The starting design was a 119-residue nanobody (VHH) modelled against a helical surface of a DNA-binding ferritin-like protein (Dps family) from Actinomycetes. All structures here were predicted, and all changes in binding were computed from them rather than measured.

Target sequence: MAISISDITTKLIGDKKRWRAYKARTASLPTSHRTAVDGIERYLMYTGPSDGDQLMRMLNDLADLFEQSAADATSVRTIVGDDPIAFAEDFKANYGLGSWLSKEQQRLVDAIDEADREQGN

Starting nanobody: EVQLVESGGGLVQPGGSLRLSCAASGFLFHVSAMSWVRQAPGKGLEWVATIYFLEGETDYVDSVKGRFTISRDNAKKSLYLQMNSLRAEDTAVYYCAKGPPAVGDSRSRGQGTLVTVSS

A model of the two together, with the target as the first chain:
Amino acid sequence: MAISISDITTKLIGDKKRWRAYKARTASLPTSHRTAVDGIERYLMYTGPSDGDQLMRMLNDLADLFEQSAADATSVRTIVGDDPIAFAEDFKANYGLGSWLSKEQQRLVDAIDEADREQGN
Amino acid sequence: EVQLVESGGGLVQPGGSLRLSCAASGFLFHVSAMSWVRQAPGKGLEWVATIYFLEGETDYVDSVKGRFTISRDNAKKSLYLQMNSLRAEDTAVYYCAKGPPAVGDSRSRGQGTLVTVSS
């Protein structure tokens, strides 16, 4: 593996303030949850989106999920299941096209439909 | 493999209500955002609503805000769409989809359920 996590944070995130805020959140988790998040985070950093905004959104959502789990006293195994790779892939799949892009695509469809109606169709 | 089965469509009068359901299997439902999309006759797919896997986070296309409510039950691996104050323009085949709205053929969705709003 030729690329480190530090290289990824430098290239994708730039201003490391967001990264440090995220790491502060995960550092505050109970030991078991922090261990799980660290492992999942590494997987996601090497396999996840190449867009820094999407990457940080995904990582903050991971922290939200495990913070809620710790607050509910839900075990790591309950959240992750027996196949951590399947978990990480299902989790990562949420971060393809953002809802902003889908809304812009819908706006384009709506605009063409309106133009068509203005021509009497 | 991902399997999604929609149900609850039918014929309803304008102003009426309908509740759609989607049974999901083959993936970790509790960490997956889920969406409803629809296709009116002769039109392309239109995103309707998304419910995120974190509590309380939902989003809707403007034309259905205040009328439609998306919800989920993680224990039953089920997604729902409550549709109130239905209008003729809501007539469409409604699809349940895994993930946030996307363009392209990588998104999984079910076979659809037909909603017809007509007098």
């Amino acid at each position: 593996m030729a690329i480190s996590i530090s290289d990824i944070t430098t290239k994708l995130i730039g201003d490391k303030k967001r990264w440090r805020a995220y790491k502060a959140r995960t550092a505050s988790l109970p030991t078991s949850h922090r261990t799980a998040v660290d492992g999942i985070e590494r997987y996601l950093m090497y396999t996840g989106p190449s867009d820094g905004d999407q990457l940080m959104r995904m990582l903050n959502d991971l922290a939200d999920l495990f913070e809620q789990s710790a607050a509910d006293a839900t075990s790591v195994r309950t959240i992750v299941g027996d196949d951590p790779i399947a978990f990480a892939e299902d989790f990562k799949a949420n971060y393809g096209l953002g809802s902003w892009l889908s809304k812009e695509q819908q706006r384009l469809v709506d605009a063409i439909d309106e133009a068509d109606r203005e021509q009497g169709n | 493999e991902v399997q999604l089965v929609e149900s609850g469509g039918g014929l309803v009068q304008p102003g009426g209500s309908l509740r759609l359901s989607c049974a999901a299997s083959g993936f970790l439902f509790h960490v997956s955002a889920m969406s409803w999309v629809r296709q009116a006759p002769g039109k392309g797919l239109e995103w309707v609503a998304t419910i995120y896997f974190l509590e309380g986070e939902t989003d809707y296309v403007d034309s259905v805000k205040g009328r439609f409510t998306i919800s989920r039950d993680n224990a039953k691996k089920s997604l729902y769409l409550q549709m109130n104050s239905l209008r003729a323009e809501d007539t469409a085949v409604y699809y349940c989809a895994k993930g946030p709205p996307a363009v392209g053929d990588s998104r999984s969705r079910g076979q659809g359920t037909l909603v017809t709003v007509s007098s």

Numbering runs sequentially along each chain, not by an antibody scheme. In CDR1, L28 rested on target F87 and D90, with a backbone hydrogen bond to the latter, and H30 bonded to the backbone of target I79. V31 also met target F87, while the backbones of V31 and A33 bonded to target N94. In CDR2, Y52 hydrogen-bonded to target D61 and Y95, F53 lay against target F91 and N94, and L54 against target D61 and D64. From CDR3, K98 formed a salt bridge with target D90, and P100 leaned on target N94.

Round 1 tried V103I in CDR3, where the valine only grazed target L97. The predicted effect was neutral, and the start remained the working design. The isoleucine settled against target Q106, apparently too peripheral a contact to matter.

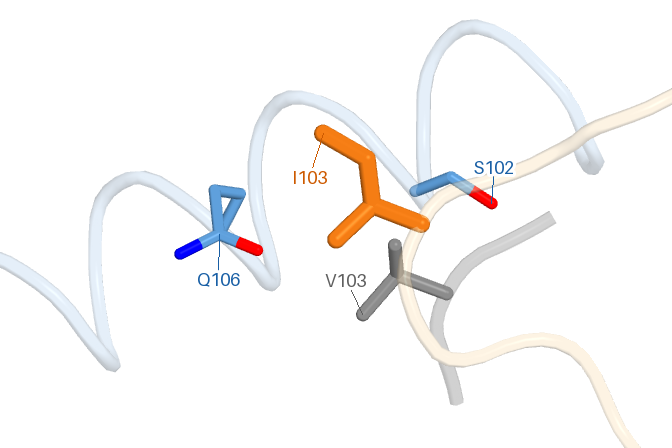
V103I near target S102 and Q106, with the old binder overlaid on the new pose (old side chain gray, new orange, target residues blue). Only one of the repeated predictions is pictured each time, with dashes for its possible hydrogen bonds; the discussion ignores those that don't recur across predictions.

In round 2, V31M replaced the CDR1 valine that touched target F87 and bonded through its backbone to target N94. It was predicted to destabilize the complex severely and was dropped. No reliable pose emerged, but the longer methionine may not have fitted a space suited to valine.

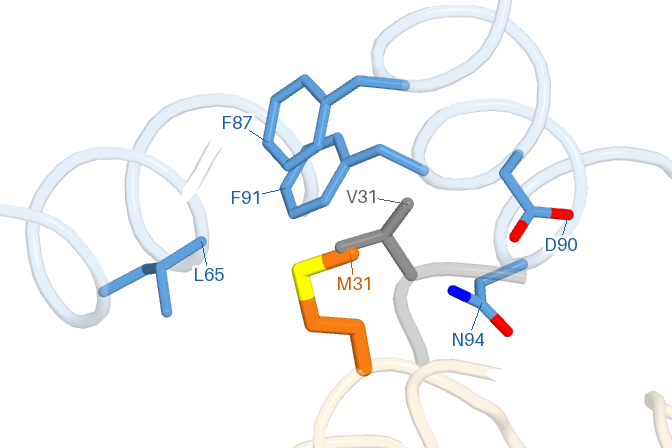
V31M among target L65, F87, D90, F91 and N94.

Round 3 combined H30G in CDR1 with P101G in CDR3. The histidine had bonded to the backbone of target I79, while the proline had no consistent partner. The pair was expected to hurt and was not kept. The variant could not be placed with confidence. A lost hydrogen bond or floppier loops could be responsible, and neither mutation was tested alone.

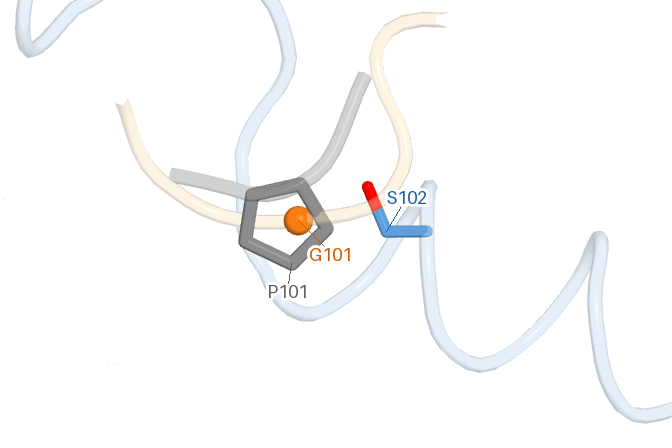
P101G near target S102, with the variant overlaid on the earlier pose.

Round 4 paired F27H in CDR1 with K98N in CDR3. F27 had only brushed target D90, the salt-bridge partner of K98. The predicted effect was strongly negative, and both were discarded. With the pose uncertain, loss of the charge pair was a plausible but unconfirmed cause.

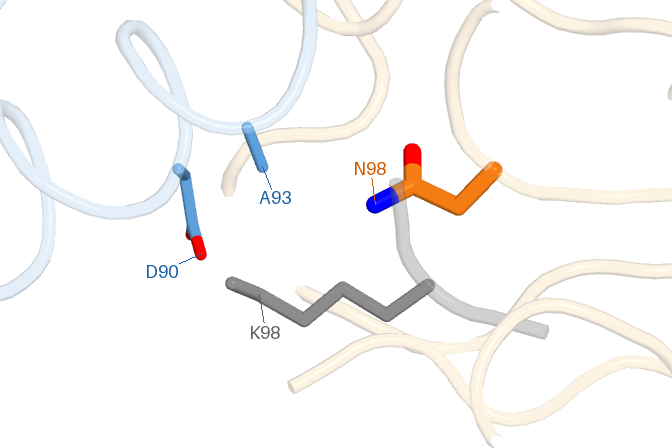
K98N beside target D90 and A93.

Round 5 made F53V in CDR2, where the ring had lain against target F91 and N94. This was expected to hurt badly, so phenylalanine stayed. There was no dependable pose to inspect, though valine was probably too short to cover the same surface.

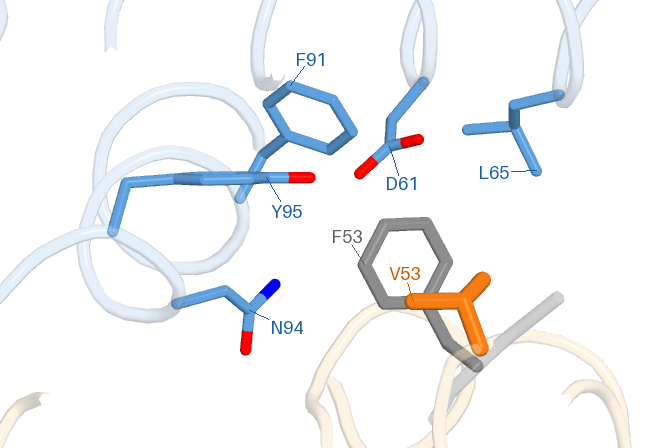
F53V overlaid on the earlier pose, with target D61, L65, F91, N94 and Y95.

Round 6 took F27H alone, changing the residue that skimmed target D90. It was predicted to destabilize the complex and was set aside. The pose was again uncertain, and so faint a contact does not explain the loss; the phenylalanine may have supported the shape of CDR1. The larger loss in round 4 suggested that K98N had done harm of its own.

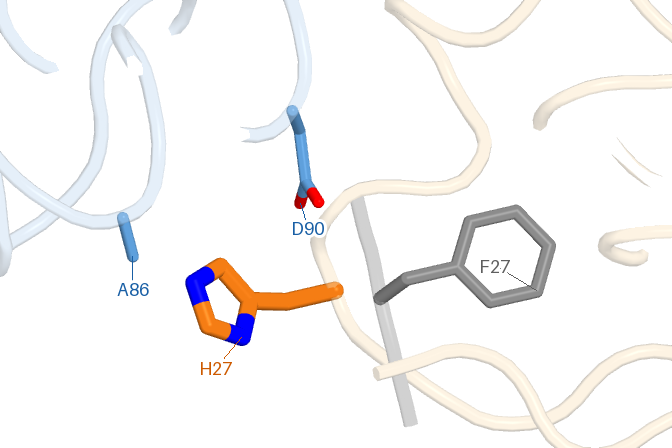
F27H overlaid on the earlier pose, near target A86 and D90.

Round 7 brought together A33I and P101D. The alanine's backbone had bonded to target N94, and the proline had made no lasting contact. Predicted binding was essentially unchanged, and neither was carried forward. I33 kept the bond and also leaned on target N94, while D101 just reached target S99 and K103. These additions were either worth little or offset by other costs.

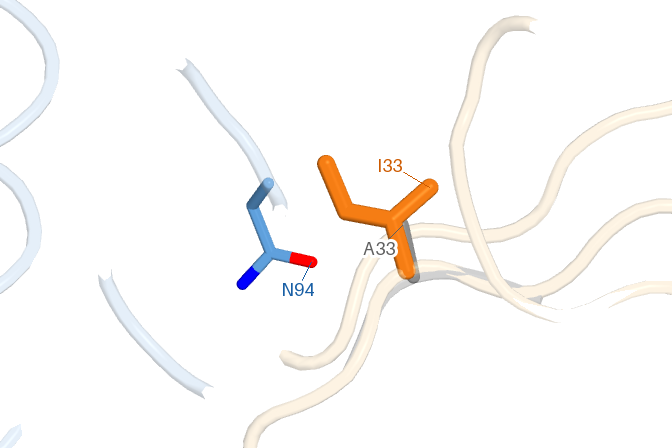
A33I beside target N94, with the old binder overlaid on the new pose.

In round 8, L28F altered the CDR1 leucine that sat on target F87 and D90. The mutation was predicted to stabilize the complex and entered the working design. The phenylalanine kept those contacts and the backbone bond to target D90, and extended to target V80 and A86. Binder V31 also gained contact with target L65 and F91. Fuller burial of this hydrophobic patch was the likely benefit.

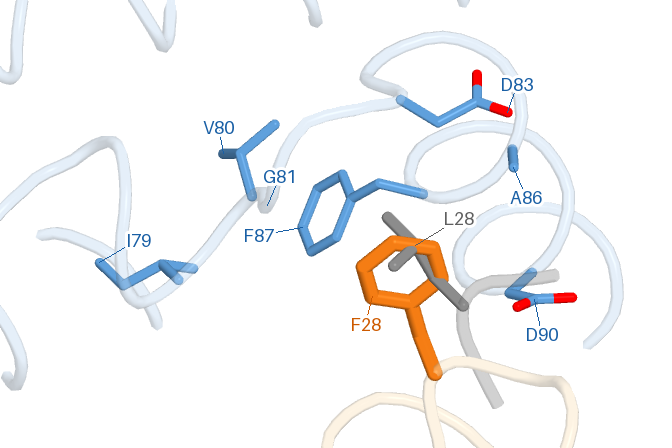
L28F among target V80, A86, F87 and D90.

Round 9 tested L54A in CDR2, where the leucine had rested against target D61 and D64. The predicted effect was negative, and leucine was retained. Alanine hardly reached target D61 and no longer met D64. Binder A33 gained contact with target N94, which seemingly did not make up for the lost surface.

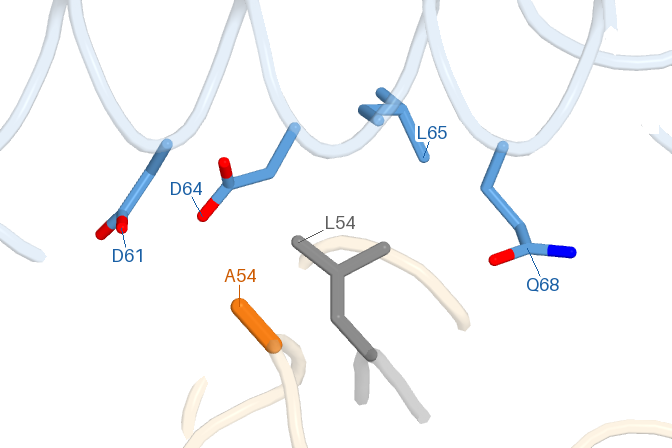
L54A facing target D61, D64, L65 and Q68.

Round 10 made two CDR1 mutations, F28N and A33S. F28 had covered target V80, A86, F87 and D90, and A33 had a backbone bond to target N94. Together they were expected to help, and the working design took on both. N28 gave up target V80 and A86 but stayed against F87 and D90, adding a side-chain hydrogen bond to D90. S33 added one to target N94, and both backbone bonds survived. The new polar contacts may have outweighed the lost packing, although the gain could not be assigned to either mutation.

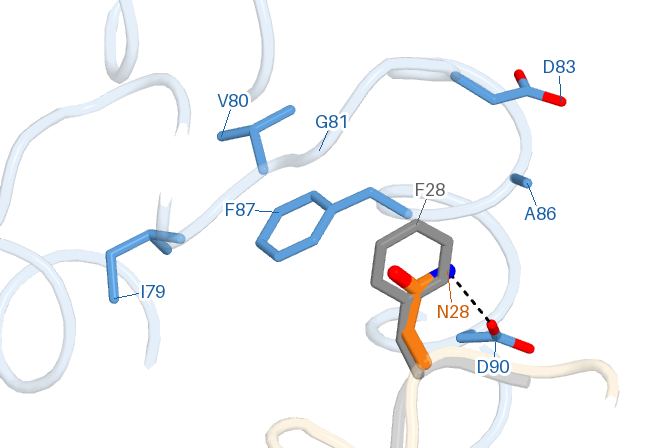
F28N with target V80, A86, F87 and D90.

Round 11 introduced S32P at a CDR1 serine that lightly touched target D90 and N94. It was predicted to destabilize the complex greatly and was rejected. No trustworthy pose was obtained. Proline restricts the backbone and may have distorted the stretch where binder V31 and S33 bonded to target N94.

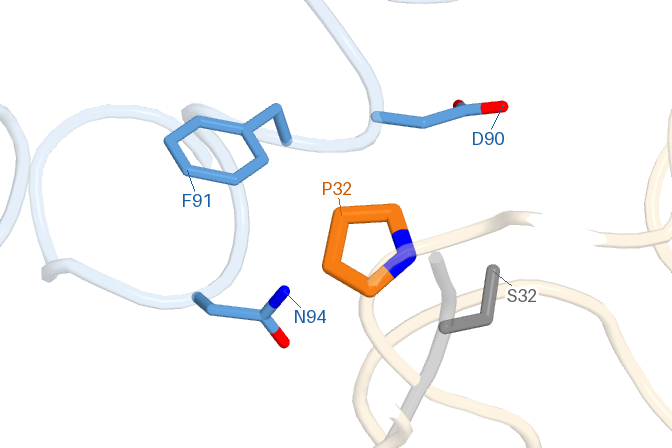
S32P near target D90, F91 and N94.

Round 12 combined V31H and F53I. The valine had nestled against target L65, F87 and F91, and the phenylalanine against target F91 and N94. The predicted effect was sharply negative, leaving the working design as it was. The variant had no well-defined pose, and the mutations were not separated. As in rounds 2 and 5, this nonpolar patch appeared sensitive to side-chain shape.

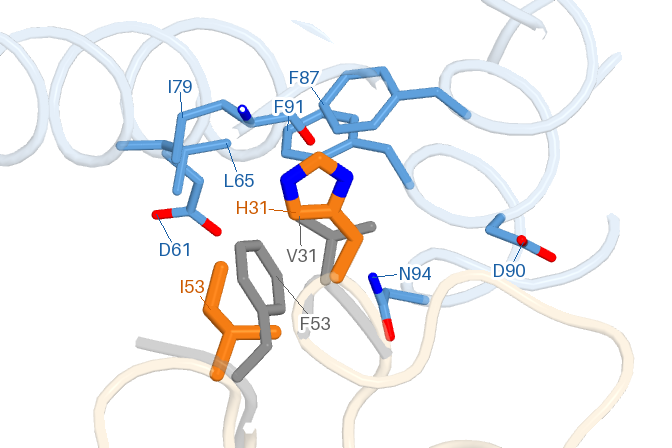
V31H and F53I overlaid on the earlier pose, with target L65, F87, F91 and N94.

In round 13, E55R changed a CDR2 glutamate that had no regular contact with the target. It was expected to help and became part of the working design. The arginine formed salt bridges with target D61 and D64. Reversing the charge probably turned repulsion near this acidic patch into attraction.

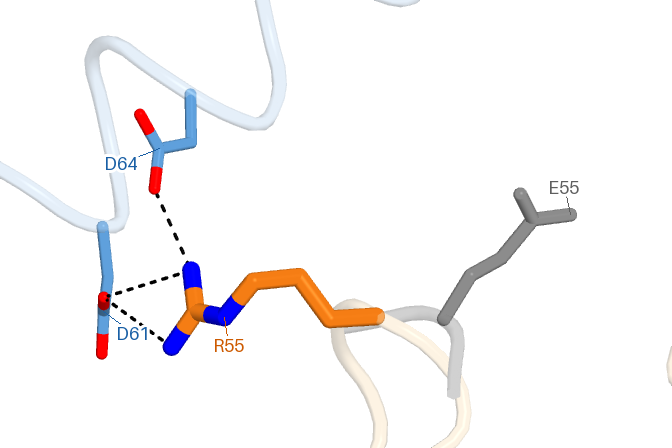
E55R beside target D61 and D64.

Round 14 tried S32L, at the serine on the fringe of target D90 and N94. The predicted effect was negative, so serine stayed. Leucine pressed against target D90 and A93, but the salt bridge from binder K98 to target D90 disappeared. The added bulk seems to have displaced an interaction worth more than the new packing.

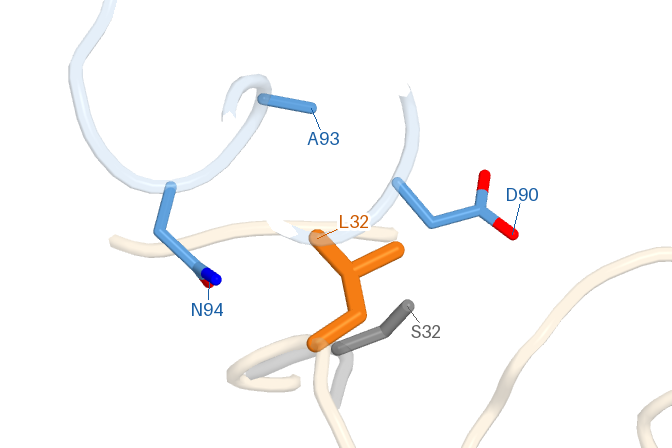
S32L with target D90, A93 and N94.

Round 15 made K98Y, replacing the lysine that paired with target D90. This was predicted to destabilize the complex markedly and was not adopted. Tyrosine hydrogen-bonded to target D90, but the pose moved: binder P100 left target N94, while binder F53 picked up target Y95. Consistent with round 4, a neutral side chain appeared a poor substitute for the positive charge.

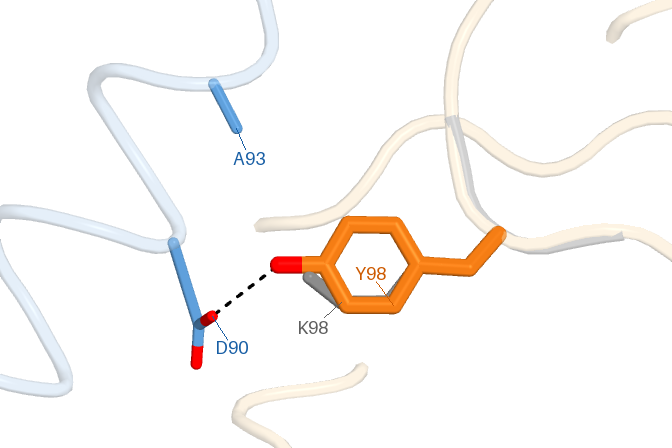
K98Y near target D90 and A93, with the old binder overlaid on the new pose.

Round 16 joined N28T with H30K. The asparagine had touched target F87 and bonded to target D90, and the histidine had bonded to the backbone of target I79. The combination was expected to hurt and was left out. T28 preserved the bonds to target D90 but lost F87, while K30 lay against target I79 and bonded to the backbones of target T78 and I79. Losing the aromatic contact may have mattered, but the flexible lysine could equally have been the cause.

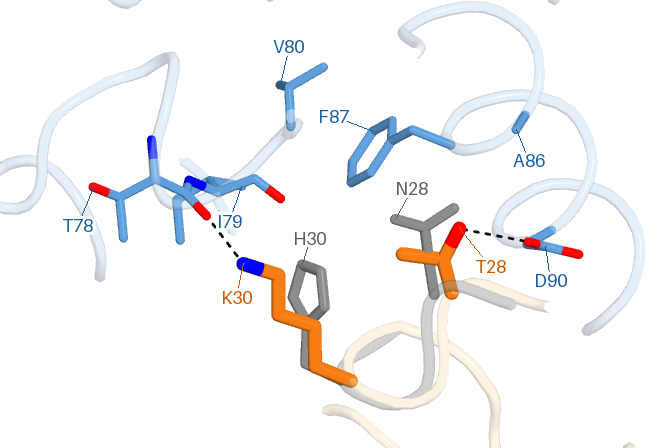
N28T and H30K with target T78, I79, F87 and D90.

The best design overall was the one from round 13. It differed from the start by L28N (by way of phenylalanine), A33S and E55R, and was predicted to form a far more stable complex.

Final nanobody: EVQLVESGGGLVQPGGSLRLSCAASGFNFHVSSMSWVRQAPGKGLEWVATIYFLRGETDYVDSVKGRFTISRDNAKKSLYLQMNSLRAEDTAVYYCAKGPPAVGDSRSRGQGTLVTVSS

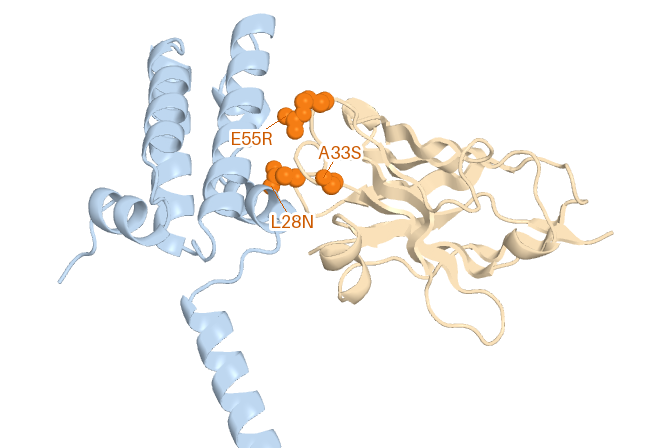
The whole final complex, with the target pale blue, the binder pale orange and side chains that differ from the start as orange spheres.

Against this target, the predictions favored a binder that combined polar contacts to target D90 and N94 with close packing on target F87 and F91. Target D90 was best served by a lysine at binder position 98 and an asparagine at 28, where phenylalanine had also outdone leucine. Target N94 took hydrogen bonds from the CDR1 backbone and from a serine at 33, which was only ever introduced together with that asparagine. The nonpolar patch favored a compact valine at binder position 31 and an aromatic ring at 53. The acidic target residues D61 and D64 favored the bulk of leucine at 54 and a long, positive arginine at 55.

The predictions also favored keeping binder F27, H30 and the small S32, although the histidine was only changed alongside other residues. They argued most strongly against removing the charge at 98, enlarging 31, shrinking 53 or putting proline at 32. Extra contacts from binder positions 101 and 103 brought no evident gain in the variants tried.